Side-chain preferences of a minibinder against a HigA family antidote

The site considered here, on an addiction module antidote of the HigA family from Pseudomonadota, mixes aromatic and aliphatic side chains with charged and polar ones across several helices and loops. A binder has to cover the nonpolar surface while leaving the polar groups either a partner or access to water.

Target sequence: MSNSLIIKTITEDTTMMHSYPHPGEILKETVFTPLHLSVTDAAERLSMSRVALSRVLNGKAGISPDLALRLEKAGVSTARFWINLQANYDLWLARQHEQPSVRPLQATAA

Starting minibinder, 84 residues: MSKLAKELVKAAEKYFDKLEKAPEKDKEKNAQIYAVRFSVEESPLVKKYGYKGGKEFEDKTGFSPYDFLNLTAEEFIEKIKKAA

Backbone model:
Amino acid sequence: MSNSLIIKTITEDTTMMHSYPHPGEILKETVFTPLHLSVTDAAERLSMSRVALSRVLNGKAGISPDLALRLEKAGVSTARFWINLQANYDLWLARQHEQPSVRPLQATAA
Amino acid sequence: MSKLAKELVKAAEKYFDKLEKAPEKDKEKNAQIYAVRFSVEESPLVKKYGYKGGKEFEDKTGFSPYDFLNLTAEEFIEKIKKAA
């Protein structure tokens, strides 16, 4: 089997879905796992329900601006950092499907 | 180079070195992991030199730890040197 054909197909199709991580999974791997944080205790410290936090950590919900601000307040990076991670994921996800035809909003010169 | 710049550069170099060694299939995920870890380590480092944390350092200097994801190692390190 030719590995170069597989690699070329992935690159040309921009199919990065399998390798593009959800921000909640990044939060889990960079903060929760190394600190051995329980979801219950962390949810209490972040003033949110355990269910809501669990959904984020399992990639079922995004990092909201409110959560980003609480993570910053809790000493974990900055809110802007988490918001940027989420925005990049959202944009990557949107790029995985074709957009409809769109006409320019600006006229050309002339 | 200031003492703060030296400490921030050392932290950045550690994570860029780890990223360079990562398998290609893991590089995007590992880059995000390392960018977050750098940003978490930044706060105590800048506090050591009189800032309240990474947010104040960014507000006052314009340095964004998120640029770890957008710049080469050389470019990111140059930004640290200018900010600190």

All structures and outcomes here are computed, so the rankings reflect predictions and not measured affinities. Each mutant carries one substitution and is compared with the running best on which it is built.

At the start, the binder's second helix lies across target Tyr20, Pro21, Thr30, Val76, Phe81 and Trp82. Its third helix reaches target Glu72, and its fourth meets target Phe81, Asn84, Leu85 and Asn88.

The first mutant has aspartate in place of Ser64, a binder loop residue with no stable target contact. Predicted affinity rises, and Asp64 is carried forward. The carboxylate forms a salt bridge with target Arg80, a pairing unavailable to serine and the likely source of the gain. Elsewhere, binder Gln32 meets target Tyr20, while binder Arg37 and Ser43 hydrogen-bond to the target backbone at Thr30 and Gly75, respectively.

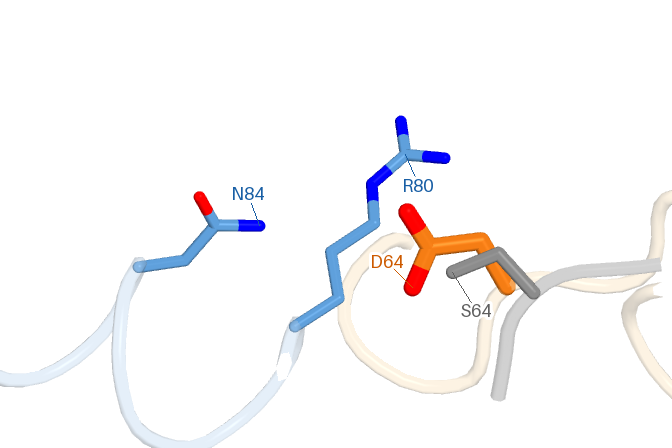
Aspartate in place of binder Ser64, with the old side chain gray, the new one orange, and target Arg80 and Asn84 blue. Here and below, any dashes link polar atoms that lie close in one sampled model; the discussion ignores those that don't recur across predictions.

On the binder's fourth helix, phenylalanine goes in place of Tyr66, which rests against target Phe81, Asn84 and Leu85 and hydrogen-bonds to Asn88. This mutant scores above the running best and replaces it. The ring keeps the same packing partners without the hydrogen bond, which suggests that the hydroxyl does not repay the cost of removing it from water. Binder Lys27 also reaches target Ile10, and binder Ser43 loses its backbone bond.

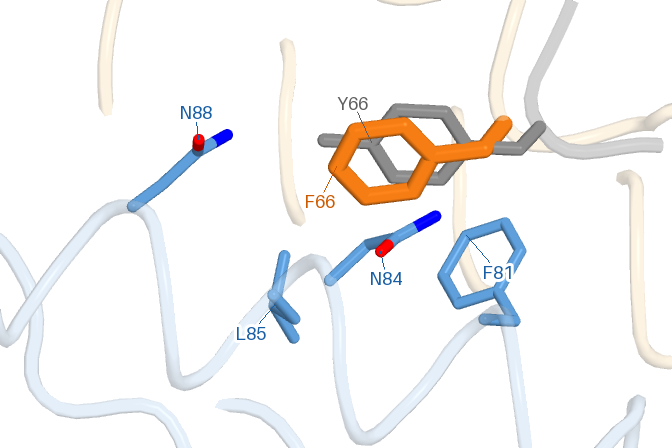
Phenylalanine in place of binder Tyr66, with target Phe81, Asn84, Leu85 and Asn88.

Leucine in place of binder Phe66 exchanges the ring lying on target Phe81, Asn84 and Leu85 for a branched aliphatic group. Predicted affinity falls sharply, so phenylalanine stays. Leucine touches target Phe81 and Asn84 but not Leu85, and the binder's contacts with target Ile10 and Tyr20 disappear. Its short, forked shape may fit this surface poorly and shift the binder.

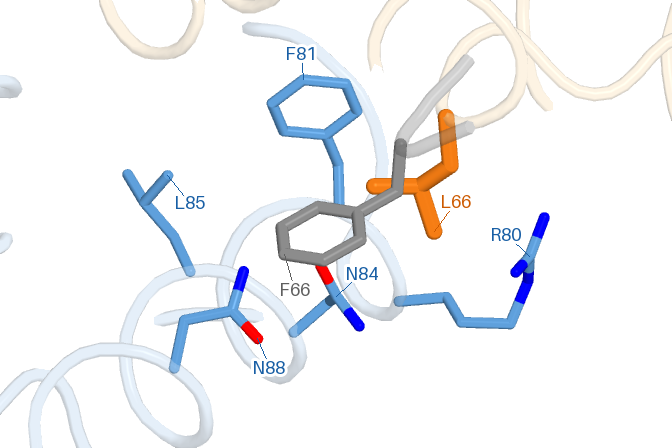
Leucine in place of binder Phe66, with target Arg80, Phe81, Asn84, Leu85 and Asn88.

Binder Gly54, in the third helix, only grazes target Thr78. With serine in place of Gly54, the mutant ranks higher and becomes the running best. Serine sits against target Ser77, plausibly filling a small gap with a suitably polar group. Binder Ser43 now hydrogen-bonds to the backbone of that same residue, and binder Val36 reaches target Leu85. The salt bridge from binder Lys29 to target Glu29 is lost, as is the contact of binder Ile33 with target Thr30.

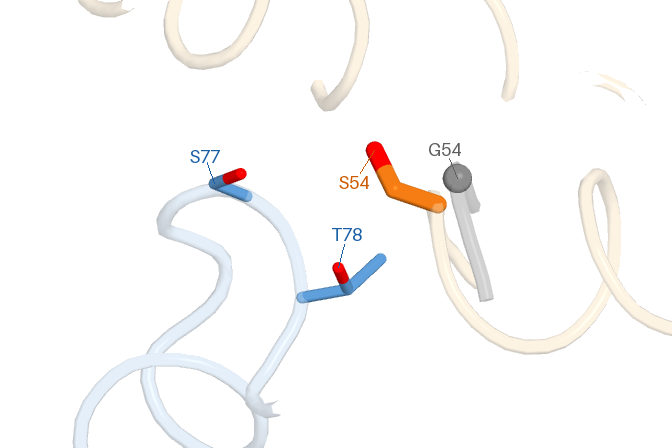
Serine in place of binder Gly54, with target Ser77 and Thr78.

The next mutant has histidine in place of binder Lys55, which lies against target Glu72. It scores below the running best, and lysine is retained. Histidine touches the same glutamate, so the contacts do not explain the drop, although a mostly neutral ring may complement the acid less well than a cation does.

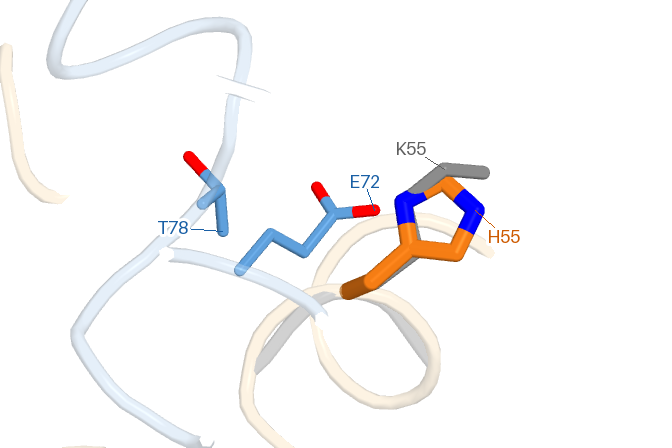
Histidine in place of binder Lys55, with target Glu72 and Thr78.

Valine in place of Pro65 alters a residue of the binder's fourth helix that leans on target Phe81. Predicted affinity falls, and the substitution is dropped. Valine still meets that ring, so the cause may lie in the backbone, which proline restrains at the start of the helix.

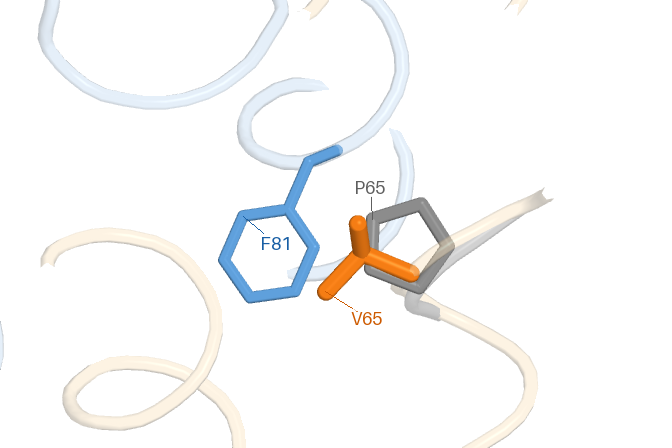
Valine in place of binder Pro65, with target Phe81.

In the binder's second helix, arginine goes in place of Lys27, which at this stage just brushes target Asn3. The ranking is essentially unchanged, and lysine stays. Arginine finds no lasting partner, consistent with a peripheral position where either cation serves.

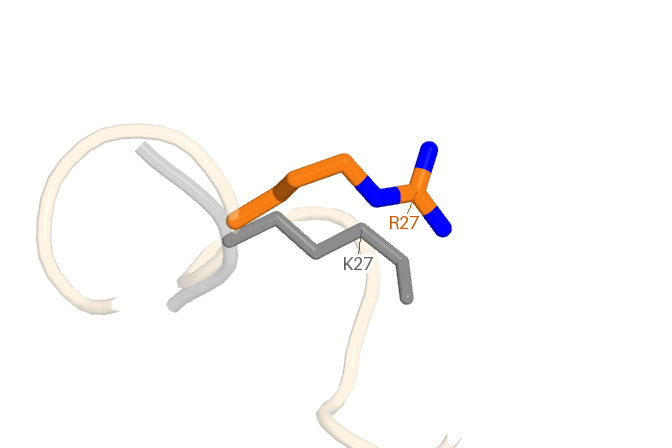
Arginine in place of binder Lys27, with the old binder overlaid on the new pose and no target residue near enough to draw.

Binder Val36, also in the second helix, sits among target Ile26, Thr30, Phe81, Trp82 and Leu85. Glutamate in place of Val36 ranks far lower and is discarded. The prediction cannot place this mutant reliably on the target, so no new contacts can be assigned. Burying an unpaired charge in a largely nonpolar pocket is the probable penalty.

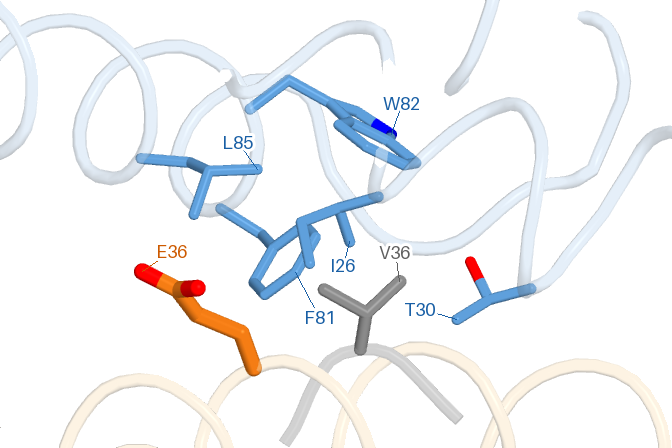
Glutamate in place of binder Val36, with target Ile26, Thr30, Phe81, Trp82 and Leu85.

Aspartate in place of binder Glu28 shortens a second-helix side chain that rests on target Tyr20. The mutant scores about level with the running best, which stands. Aspartate hydrogen-bonds to target His18 instead, apparently trading one modest interaction for another.

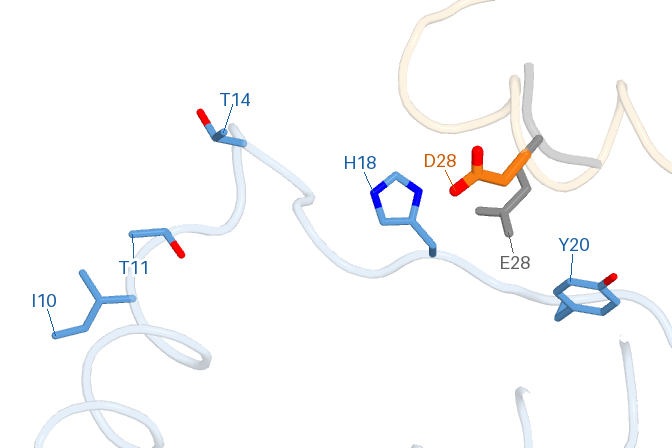
Aspartate in place of binder Glu28, with target Ile10, Thr11, Thr14, His18 and Tyr20.

On the binder's fifth helix, glutamine goes in place of Ala73, which has no persistent contact with the target. Predicted affinity holds steady, and alanine is kept. The longer amide also fails to engage the target, presumably because the position lies outside the interface.

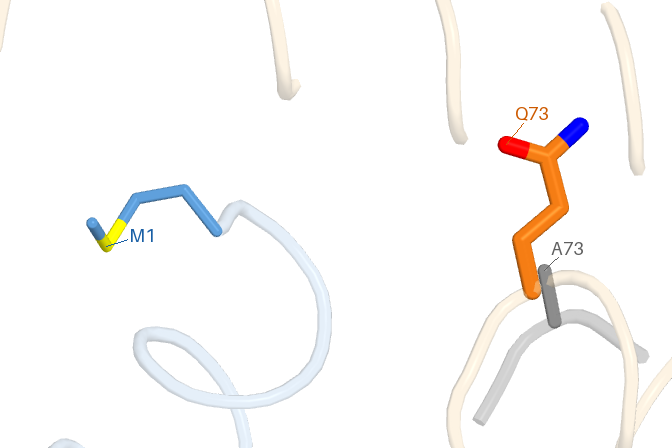
Glutamine in place of binder Ala73, with target Met1.

Tryptophan in place of binder Val36 puts an indole where valine meets target Ile26, Thr30, Phe81, Trp82 and Leu85. This mutant scores far below the running best and is set aside. The indole loses target Thr30 but adds Pro23, Leu27 and Ile63, while binder Ile33 gains target Ile26 and binder Ser43 bonds to the backbone of target Gly75. The wider reach does not account for the result; the ring is probably too bulky to fit without distorting the pocket.

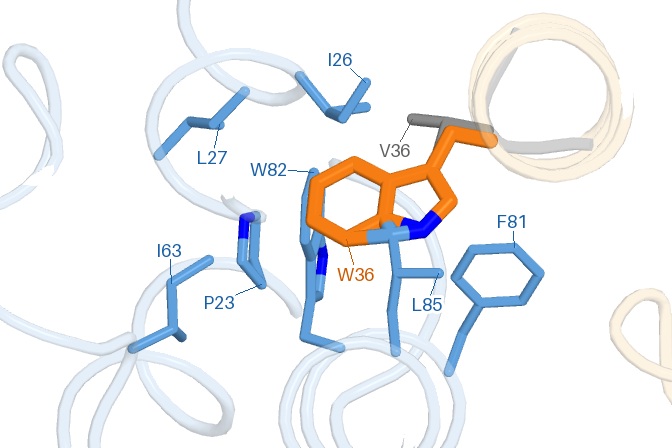
Tryptophan in place of binder Val36, with target Pro23, Ile26, Leu27, Ile63, Phe81, Trp82 and Leu85.

Threonine in place of binder Val36 changes a methyl to a hydroxyl in the same pocket. Predicted affinity rises, and Thr36 joins the running best. It retains target Ile26, Thr30, Phe81 and Trp82 but gives up Leu85, and binder Ile33 comes against target Glu29. Threonine's valine-like size and branching likely preserve the fit. No hydrogen bond from its hydroxyl to the target appears, so the contacts leave the advantage unclear.

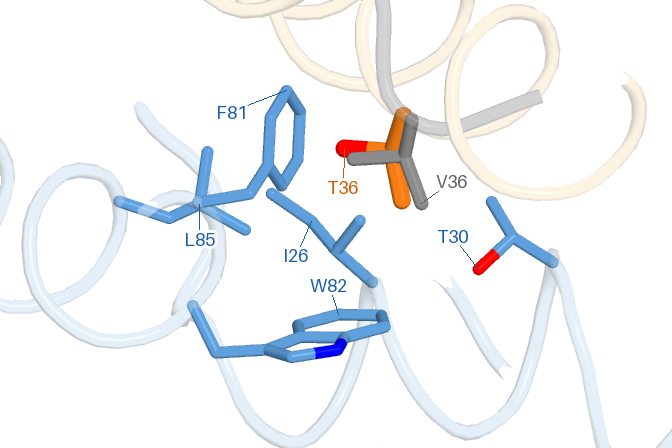
Threonine in place of binder Val36, with target Ile26, Thr30, Phe81, Trp82 and Leu85.

Methionine in place of binder Glu28 removes the charge from the side chain lying on target Tyr20. The two designs rank about equally, and glutamate remains. Methionine keeps the tyrosine contact, suggesting that it needs no carboxylate, while binder Val40 loses touch with target Val76.

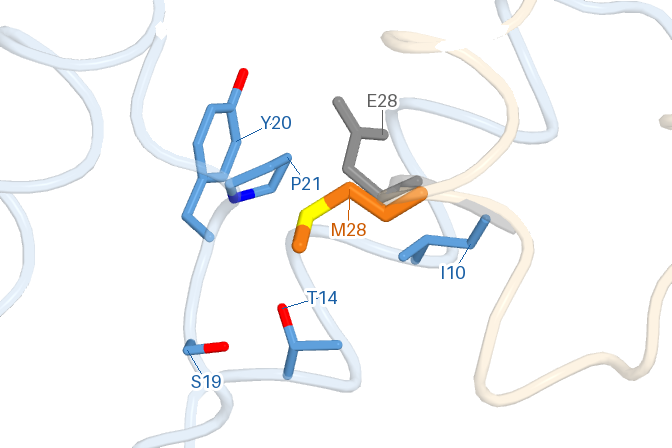
Methionine in place of binder Glu28, with the old binder overlaid on the new pose, beside target Ile10, Thr14, Ser19, Tyr20 and Pro21.

Binder Ile33, in the second helix, now lies against target Glu29. Asparagine in place of Ile33 leaves predicted affinity about the same and is not adopted. The amide hydrogen-bonds to that glutamate, but binder Arg37 loses its salt bridge to the same residue, so the effects may cancel.

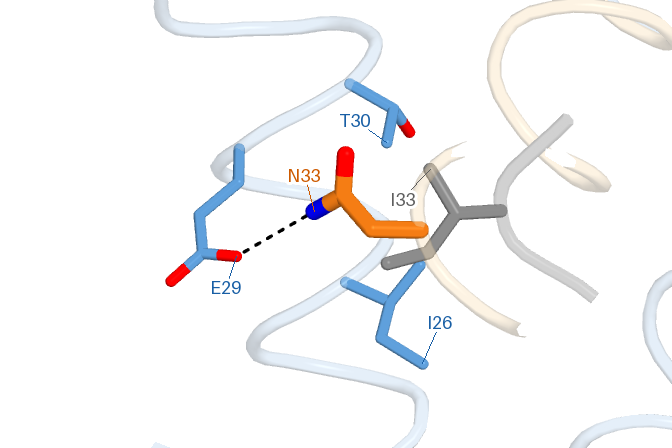
Asparagine in place of binder Ile33, with target Ile26, Glu29 and Thr30.

Leucine in place of binder Glu28 puts a branched hydrocarbon where the acid meets target Tyr20. It ranks neither clearly higher nor lower, and the running best is unchanged. Leucine touches both Tyr20 and Ile10 of the target, but this edge may be too exposed for added nonpolar contact to matter.

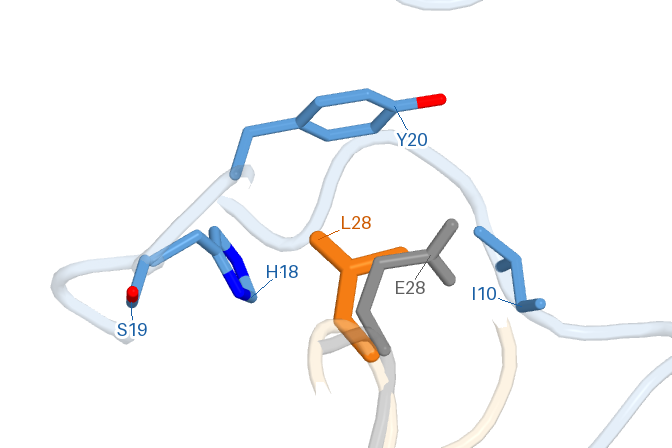
Leucine in place of binder Glu28, with the old binder overlaid on the new pose, beside target Ile10, His18, Ser19 and Tyr20.

Methionine goes in place of binder Phe66, whose ring by now contacts target Phe81, Asn84, Leu85 and Asn88. The mutant scores on a par with the running best, and phenylalanine is retained. Methionine touches only target Phe81 and Asn84, just as leucine does here, so losing Leu85 is unlikely by itself to explain leucine's large drop. A flexible, unbranched chain may adapt better, although the two are tested in different backgrounds.

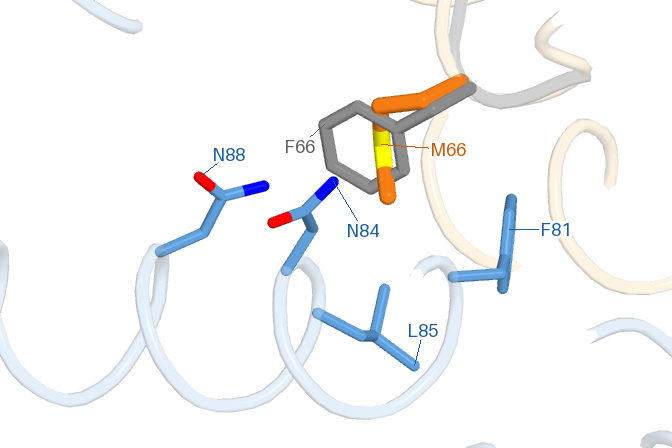
Methionine in place of binder Phe66, with the old binder overlaid on the new pose, beside target Phe81, Asn84, Leu85 and Asn88.

Leucine in place of Lys25 changes a residue of the binder's second helix that has no regular target partner. Predicted affinity hardly moves, and lysine stays. Leucine makes no stable contact either, which probably explains the indifference.

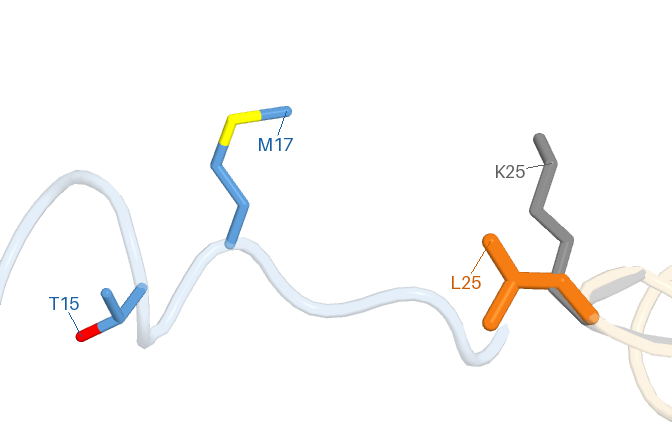
Leucine in place of binder Lys25, with target Thr15 and Met17.

The best design overall carries Thr36, Ser54, Asp64 and Phe66. It ranks far higher than the start, and its interface is predicted with confidence.

Final sequence: MSKLAKELVKAAEKYFDKLEKAPEKDKEKNAQIYATRFSVEESPLVKKYGYKGSKEFEDKTGFDPFDFLNLTAEEFIEKIKKAA

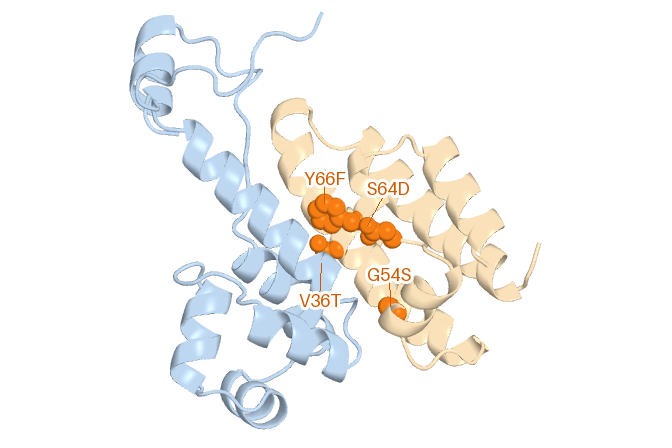
The final complex, with the target pale blue, the binder pale orange and the side chains that differ from the start as orange spheres.

The predictions favor a binder that surrounds target Phe81 with side chains of well-matched shape. Binder position 36 calls for a small, uncharged, branched residue in the pocket formed by target Ile26, Thr30, Phe81 and Trp82, with threonine ahead of valine. Binder position 66 prefers phenylalanine to tyrosine and accepts methionine, and proline is preferred to valine beside it at 65.

Around this core, the predictions favor binder Asp64 facing target Arg80, binder Ser54 against target Ser77, and binder Lys55 beside target Glu72. The final model also pairs binder Gln32, Arg37 and Glu58 with target Tyr20, Glu29 and Arg80, respectively, binder Ser39 and Ser43 with target Ser77, and binder Val40 with target Val31 and Val76, though no mutant tests these positions. The substitutions tried at binder positions 25, 27, 28, 33 and 73 make little difference. Those most worth avoiding are glutamate or tryptophan at 36 and leucine at 66, each of which sharply lowers predicted affinity.